Biochemist: The target is an immunity protein from Gammaproteobacteria.

Target sequence: MIDFEGIYKNESVEDVLLHFAPRTPYPNIDRMYVQYNFDVVGKDQLYPALAKLLREGKLVKDDKGHTLKGPNWKAPAFVTEKKYGIE

Starting minibinder sequence: SEKLSEKQAKLLIALFKGQKNPSKKVLAKLAKVLEGAKDLEELRDKLIKLAEELKKDPGISPDEVLSYKTAVRDFFREIRRIREANQ

Structural biologist: The structures and binding changes we discuss are computational predictions, not experimental observations.

Biochemist: For the first round, does R44K+D57E+D74A make the binder stick better to the target?

Structural biologist: No, predicted binding is worse, so the starting design stays as our baseline. Binder Arg44, on helix 3, hydrogen-bonds to the backbone of target Gly42 and rests against Gly42 and Lys43. Binder Asp57 and Asp74 have no lasting contact with the target. The shorter lysine might miss that hydrogen bond, but the variant can't be placed reliably, and any of the edits could be responsible.

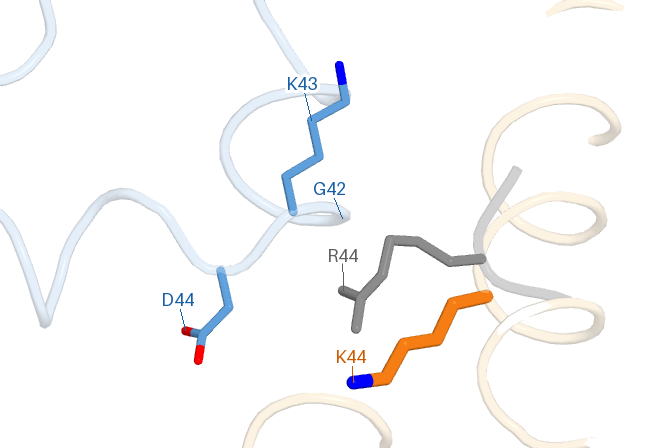
R44K is shown near target Gly42, Lys43 and Asp44, with the old side chain gray, the new one orange and target residues blue. Throughout, dashed lines are the polar contacts of just the one model drawn; a bond that most other predictions lack is treated as absent in the text.

Biochemist: Is binding preserved with A51S+R73E?

Structural biologist: No, it's predicted to fall sharply. Binder Ala51 sits against target Phe38, while Arg73, on binder helix 4, forms a salt bridge with target Asp30 and touches Val41. No dependable bound arrangement emerges for the variant. Glutamate would plausibly repel Asp30, and polar serine may suit the aromatic ring less well.

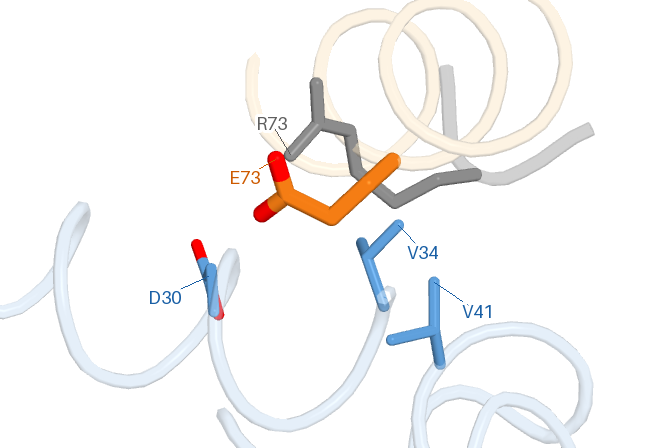
R73E is shown with target Asp30, Val34 and Val41.

Biochemist: How would I48E+F76Y fare against the baseline?

Structural biologist: It's expected to do far worse. Ile48, on binder helix 3, lies against target Asp39 and Gly42, and Phe76, on helix 4, grazes target Gly42 and Asp44. Putting a carboxylate beside Asp39 looks unfavorable, but the new contacts are uncertain, and I can't separate that effect from the tyrosine's.

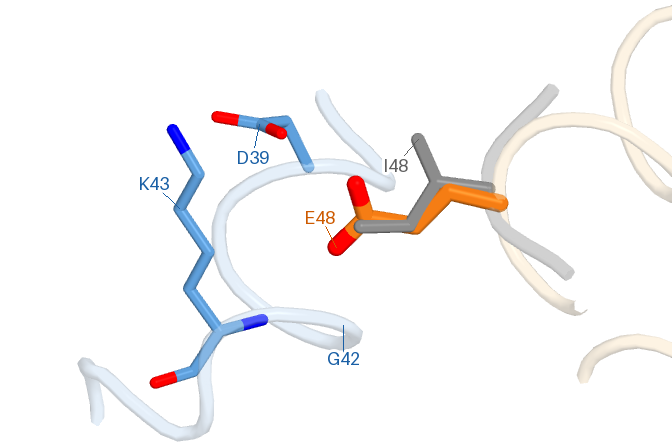
I48E is shown with target Asp39, Gly42 and Lys43.

Biochemist: Is the T70F variant a stronger binder?

Structural biologist: Yes, it's predicted to be stronger, and it becomes the baseline. Thr70, on binder helix 4, has no consistent partner, whereas phenylalanine reaches target Val34. The larger, nonpolar side chain probably helps by shielding that hydrophobic surface from water.

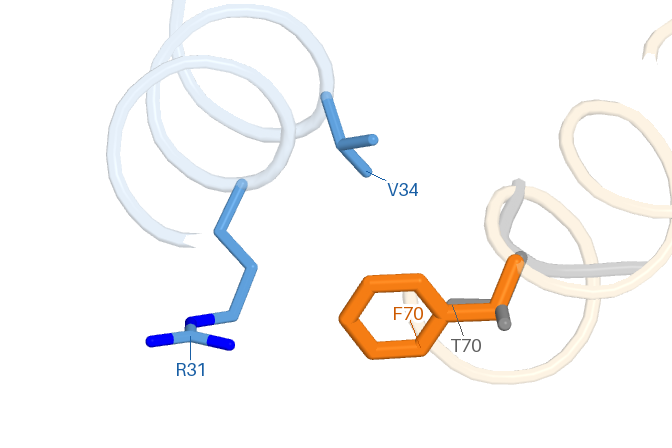
T70F is shown with target Arg31 and Val34.

Biochemist: Tell me plainly whether I48V+S61T+K69A helps or harms.

Structural biologist: It harms predicted binding. In the baseline, binder Ile48 touches target Gly42, and Lys69, on helix 4, lies across target Val34 and Phe38. Ser61, in a binder loop, doesn't engage the target. Shortening the two contacting side chains may remove useful packing, though there's no trustworthy model of this complex to check.

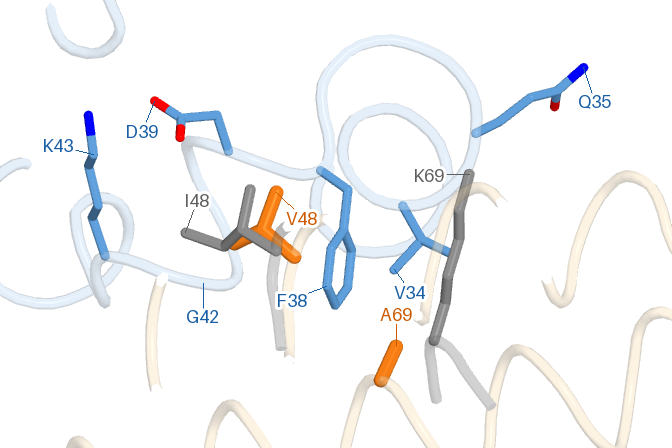
K69A and I48V are shown with target Val34, Gln35, Phe38, Asp39, Gly42 and Lys43.

Biochemist: Does L47K+K69R improve the binder's grip?

Structural biologist: No, modelled binding is far worse, with no clear docking position. Leu47, on binder helix 3, only brushes target Phe38, and lysine there puts a charge in place of a hydrophobic group. Arginine keeps the charge of binder Lys69, but its broad tip may fit poorly by target Val34 and Phe38. Either edit could cause the loss.

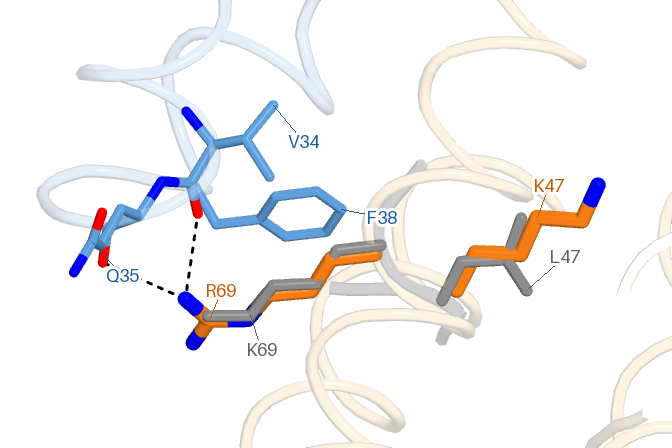
K69R and L47K are shown with target Val34, Gln35 and Phe38.

Biochemist: Does binding hold up with K55E?

Structural biologist: Yes, it's essentially preserved in the prediction, and the baseline doesn't change. Position 55, on binder helix 3, makes no persistent target contact with either side chain, which may be why reversing its charge matters little.

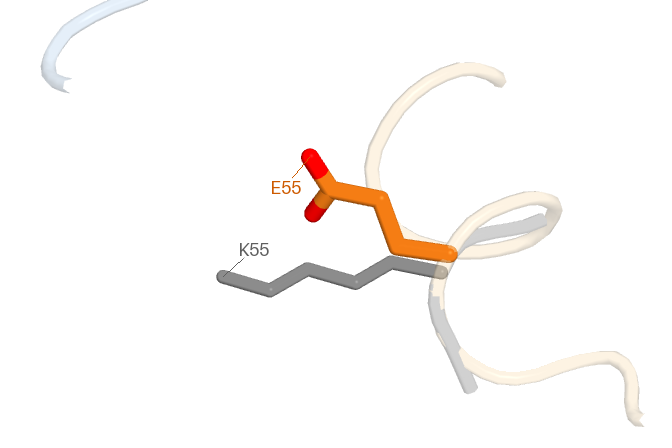
K55E is shown with no target residue close enough to draw.

Biochemist: Were the binder to carry E35G+E52K+L66M, how would it compare?

Structural biologist: It's predicted to beat the baseline, so all three edits carry forward. On binder helix 3, Glu52 has no target partner, but Lys52 forms a salt bridge with target Asp39. On helix 4, Leu66 skims target Val34, while the longer, flexible methionine settles against it. Position 35, on helix 2, stays out of the interface. Both new contacts make chemical sense, but this round can't divide the credit.

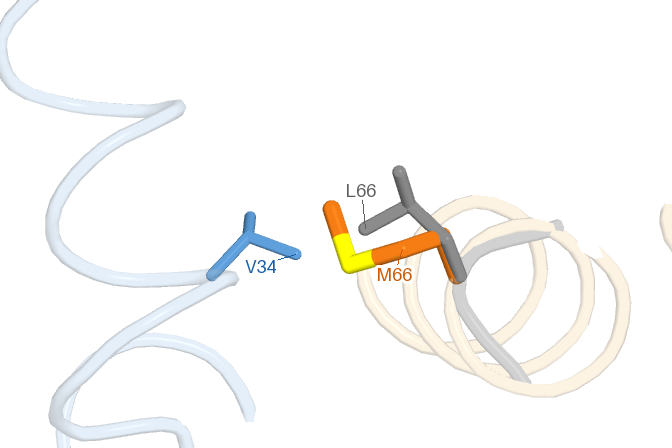
L66M is shown with target Val34.

Biochemist: Does K55E+F76L give a stronger binder?

Structural biologist: Yes, computed binding is stronger, and both edits join the baseline. Binder Leu76 nestles against target Gly42, which the phenylalanine only grazes. Glycine leaves its backbone exposed, and leucine may fit that surface better than a rigid ring. Binder Glu55 still has no partner, and K55E alone is neutral in the earlier background, so F76L is the likelier cause.

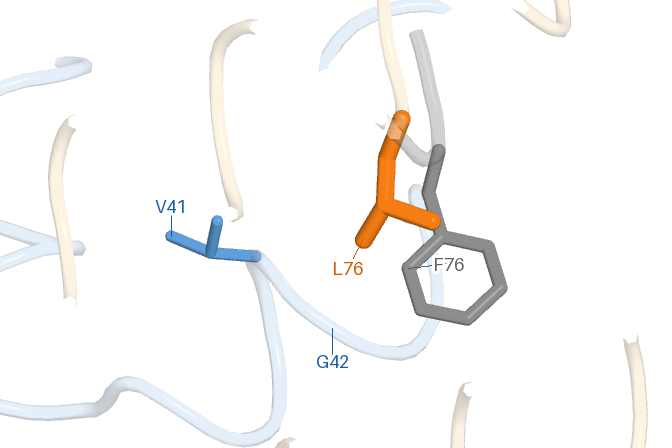
F76L is shown with target Val41 and Gly42.

Biochemist: Does L47F+F70I+R73K help or harm?

Structural biologist: It harms binding, according to the prediction. Binder Phe70 now lies against target Arg31 and Val34, and isoleucine loses those contacts. Binder Lys73 keeps arginine's contacts, including the salt bridge to target Asp30, and position 47 still just brushes target Phe38. Binder Arg44 also loses its hydrogen bond to target Gly42. The missing ring at 70 is a plausible cause, though it isn't isolated.

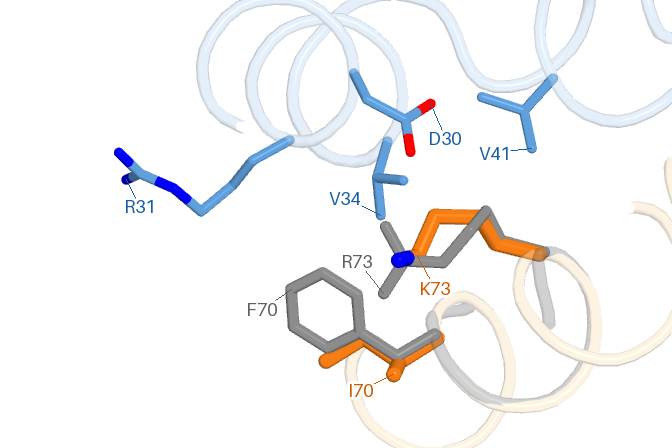
R73K and F70I are shown with target Asp30, Arg31, Val34 and Val41.

Biochemist: Does L34I+S67A make it stick better?

Structural biologist: No, predicted binding stays roughly where it is, and neither edit is kept. Binder positions 34, on helix 2, and 67, on helix 4, lack stable target contacts before and after these modest substitutions.

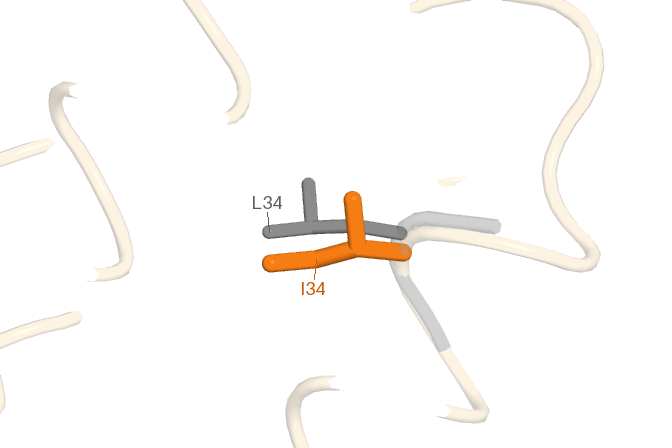
L34I is shown with no target residue near enough to include.

Biochemist: Is binding preserved in the R44F+K69S variant?

Structural biologist: No, computed binding is greatly reduced. Binder Phe44 loses arginine's packing and backbone hydrogen bond with target Gly42. Binder Ser69 still touches target Phe38 but no longer reaches Val34. Elsewhere, binder Arg73 and Arg80 lose contact with target Val34 and Tyr47, respectively. Binder Ile48 gains contact with target Phe38, and Arg80 a hydrogen bond to the Gly42 backbone, but these apparently don't compensate.

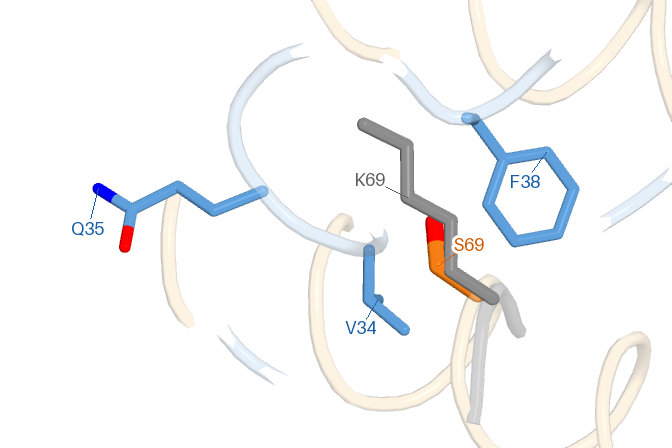
K69S is shown with target Val34, Gln35 and Phe38.

Biochemist: How would P62F fare against the baseline?

Structural biologist: It's expected to do better, and it's carried forward. Pro62, at the start of binder helix 4, has no regular target contact, whereas phenylalanine leans on target Gln35. Binder Lys69 also gains a hydrogen bond to the Gln35 backbone. These additions seem to outweigh losing binder Arg44's hydrogen bond to target Gly42 and binder Arg73's packing against target Asp30 and Val34.

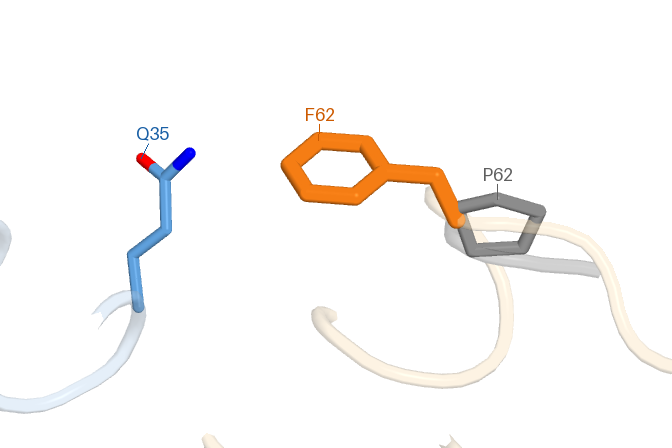
P62F is shown with target Gln35.

Biochemist: Is A31L+I60V a stronger binder?

Structural biologist: Yes, it's modelled as stronger and becomes the baseline. The contacts don't explain why. Binder positions 31, on helix 2, and 60, in a loop, have no sustained contact with the target in either version.

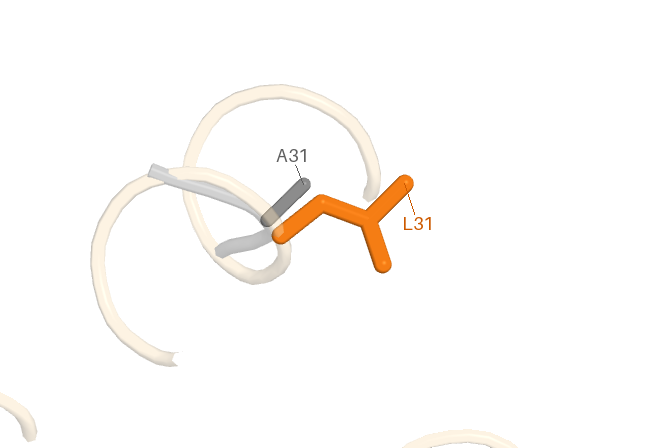
A31L is shown with no target residue within drawing range.

Biochemist: Plainly, does I48R+K69D help or harm?

Structural biologist: It harms predicted binding severely, leaving no convincing bound arrangement. In the baseline, binder Lys69 hydrogen-bonds to the backbone of target Val34 and Gln35 while lying against Val34 and Phe38. Aspartate is short and can't donate those bonds. Binder Ile48 fits against target Asp39, Gly42 and Lys43, where a long, charged arginine may also be awkward.

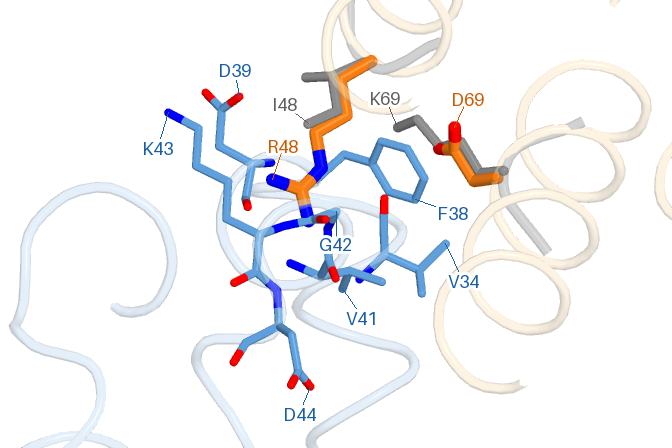
K69D and I48R are laid onto the earlier design's pose, near target residues including Val34, Phe38, Asp39 and Gly42.

Biochemist: Does F62S make the binder hold on more tightly?

Structural biologist: No, predicted binding is far worse. Serine gives up the contact with target Gln35. Binder Lys69 also loses its hydrogen bond to the Gln35 backbone, and binder Ile48 its contact with target Asp39. Since both proline and serine trail phenylalanine, the benefit of P62F probably comes from the large ring, beyond simply removing proline.

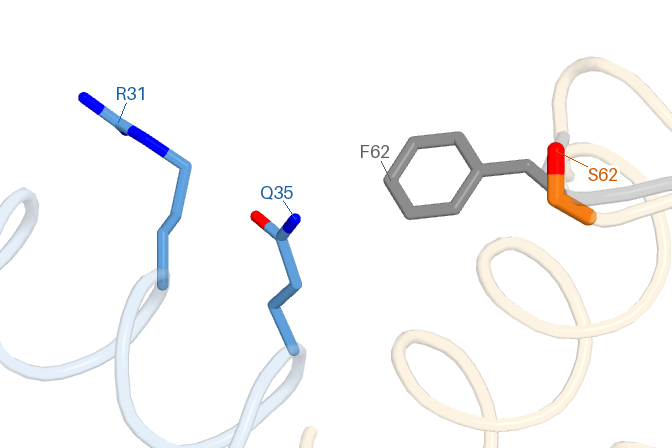
F62S is shown with target Arg31 and Gln35.

Biochemist: Is binding maintained with L34I+E64Q?

Structural biologist: No, it's predicted to drop. Neither binder position engages the target before or after, so the contacts offer no explanation. L34I also appears in a neutral round, which hints at E64Q, on helix 4, without establishing it.

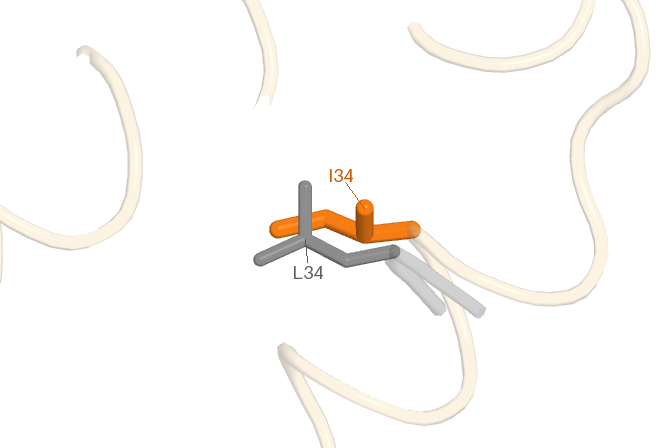
L34I is shown without target residues, as none lies close enough.

Biochemist: How would K69A alone compare with the baseline?

Structural biologist: It's computed to be far worse. Alanine still touches target Phe38 but loses the packing against Val34 and the hydrogen bonds to the Val34 and Gln35 backbone. This round isolates binder Lys69. Its value probably lies in combining a long nonpolar stem with a tip that donates hydrogen bonds to backbone carbonyls.

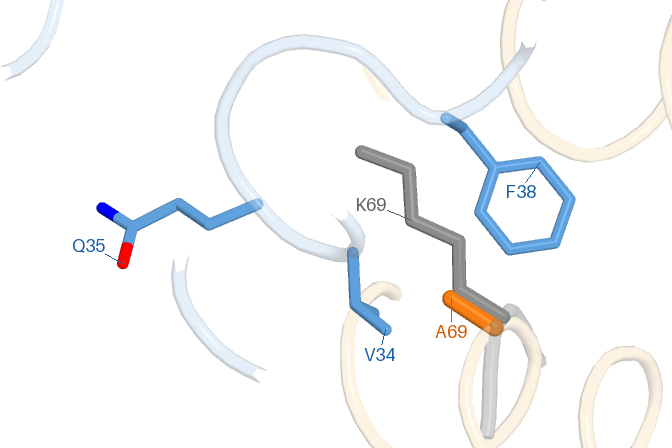
K69A is shown with target Val34, Gln35 and Phe38.

Biochemist: Is the I48H+M66T variant stronger?

Structural biologist: No, it's predicted to be much weaker, and its position on the target is uncertain. Histidine is more polar than binder Ile48 and may sit poorly against target Asp39, Gly42 and Lys43. Threonine is probably too short to span target Val34 and Gln35 as binder Met66 does. Their effects can't be separated.

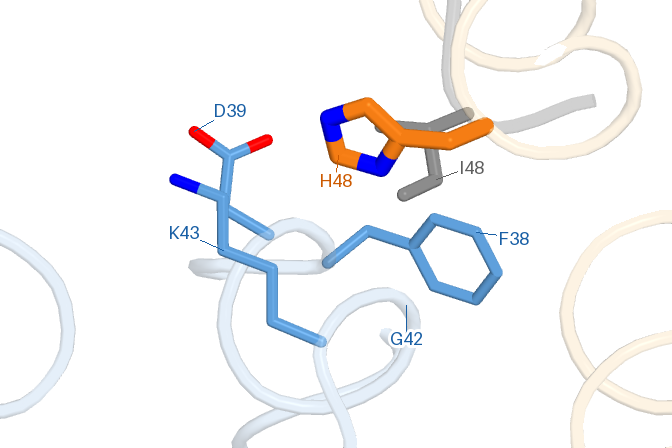
I48H is shown with target Phe38, Asp39, Gly42 and Lys43.

Biochemist: Which design comes out best overall?

Structural biologist: The baseline carrying A31L+E35G+E52K+K55E+I60V+P62F+L66M+T70F+F76L. It's predicted to bind far better than the starting design, and its interface is modelled with confidence.

Final sequence: SEKLSEKQAKLLIALFKGQKNPSKKVLAKLLKVLGGAKDLEELRDKLIKLAKELEKDPGVSFDEVMSYKFAVRDFLREIRRIREANQ

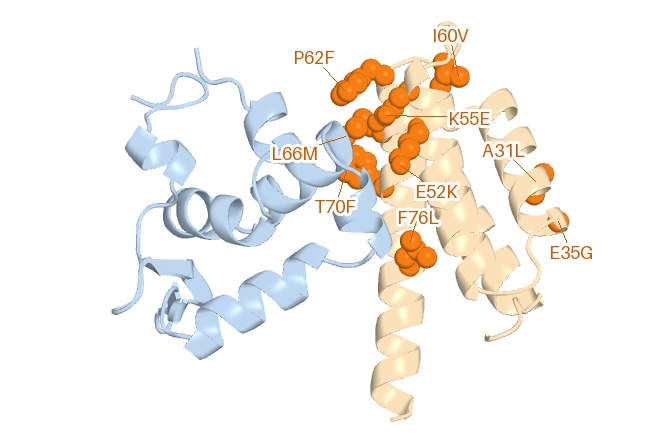
The whole final complex is shown with the target pale blue, the binder pale orange and side chains that differ from the start as orange spheres.

Biochemist: So what does this target want from a binder?

Structural biologist: The predictions favor large side chains on binder helix 4 covering the target's helical surface around Val34, Gln35 and Phe38. Single edits give the clearest support to binder Lys69, which packs there and bonds to the backbone, Phe62 against target Gln35, and Phe70 against target Arg31 and Val34.

They also favor nonpolar packing nearby, though that evidence comes from combined edits or contacts alone. Binder Met66 meets target Val34 and Gln35, binder Ala51 and Val72 meet target Phe38, and binder Ile48 and Leu76 meet target Gly42. Around this patch, positive charges pair with the target's acids: binder Lys52 with Asp39, Arg73 and Arg77 with Asp30, and Arg80 with Asp44.

The predictions argue against replacing binder Lys69 or shrinking the aromatic residues at 62 and 70. They also discourage replacing Ile48 or placing acids opposite the target's aspartates, although those changes always come with other edits.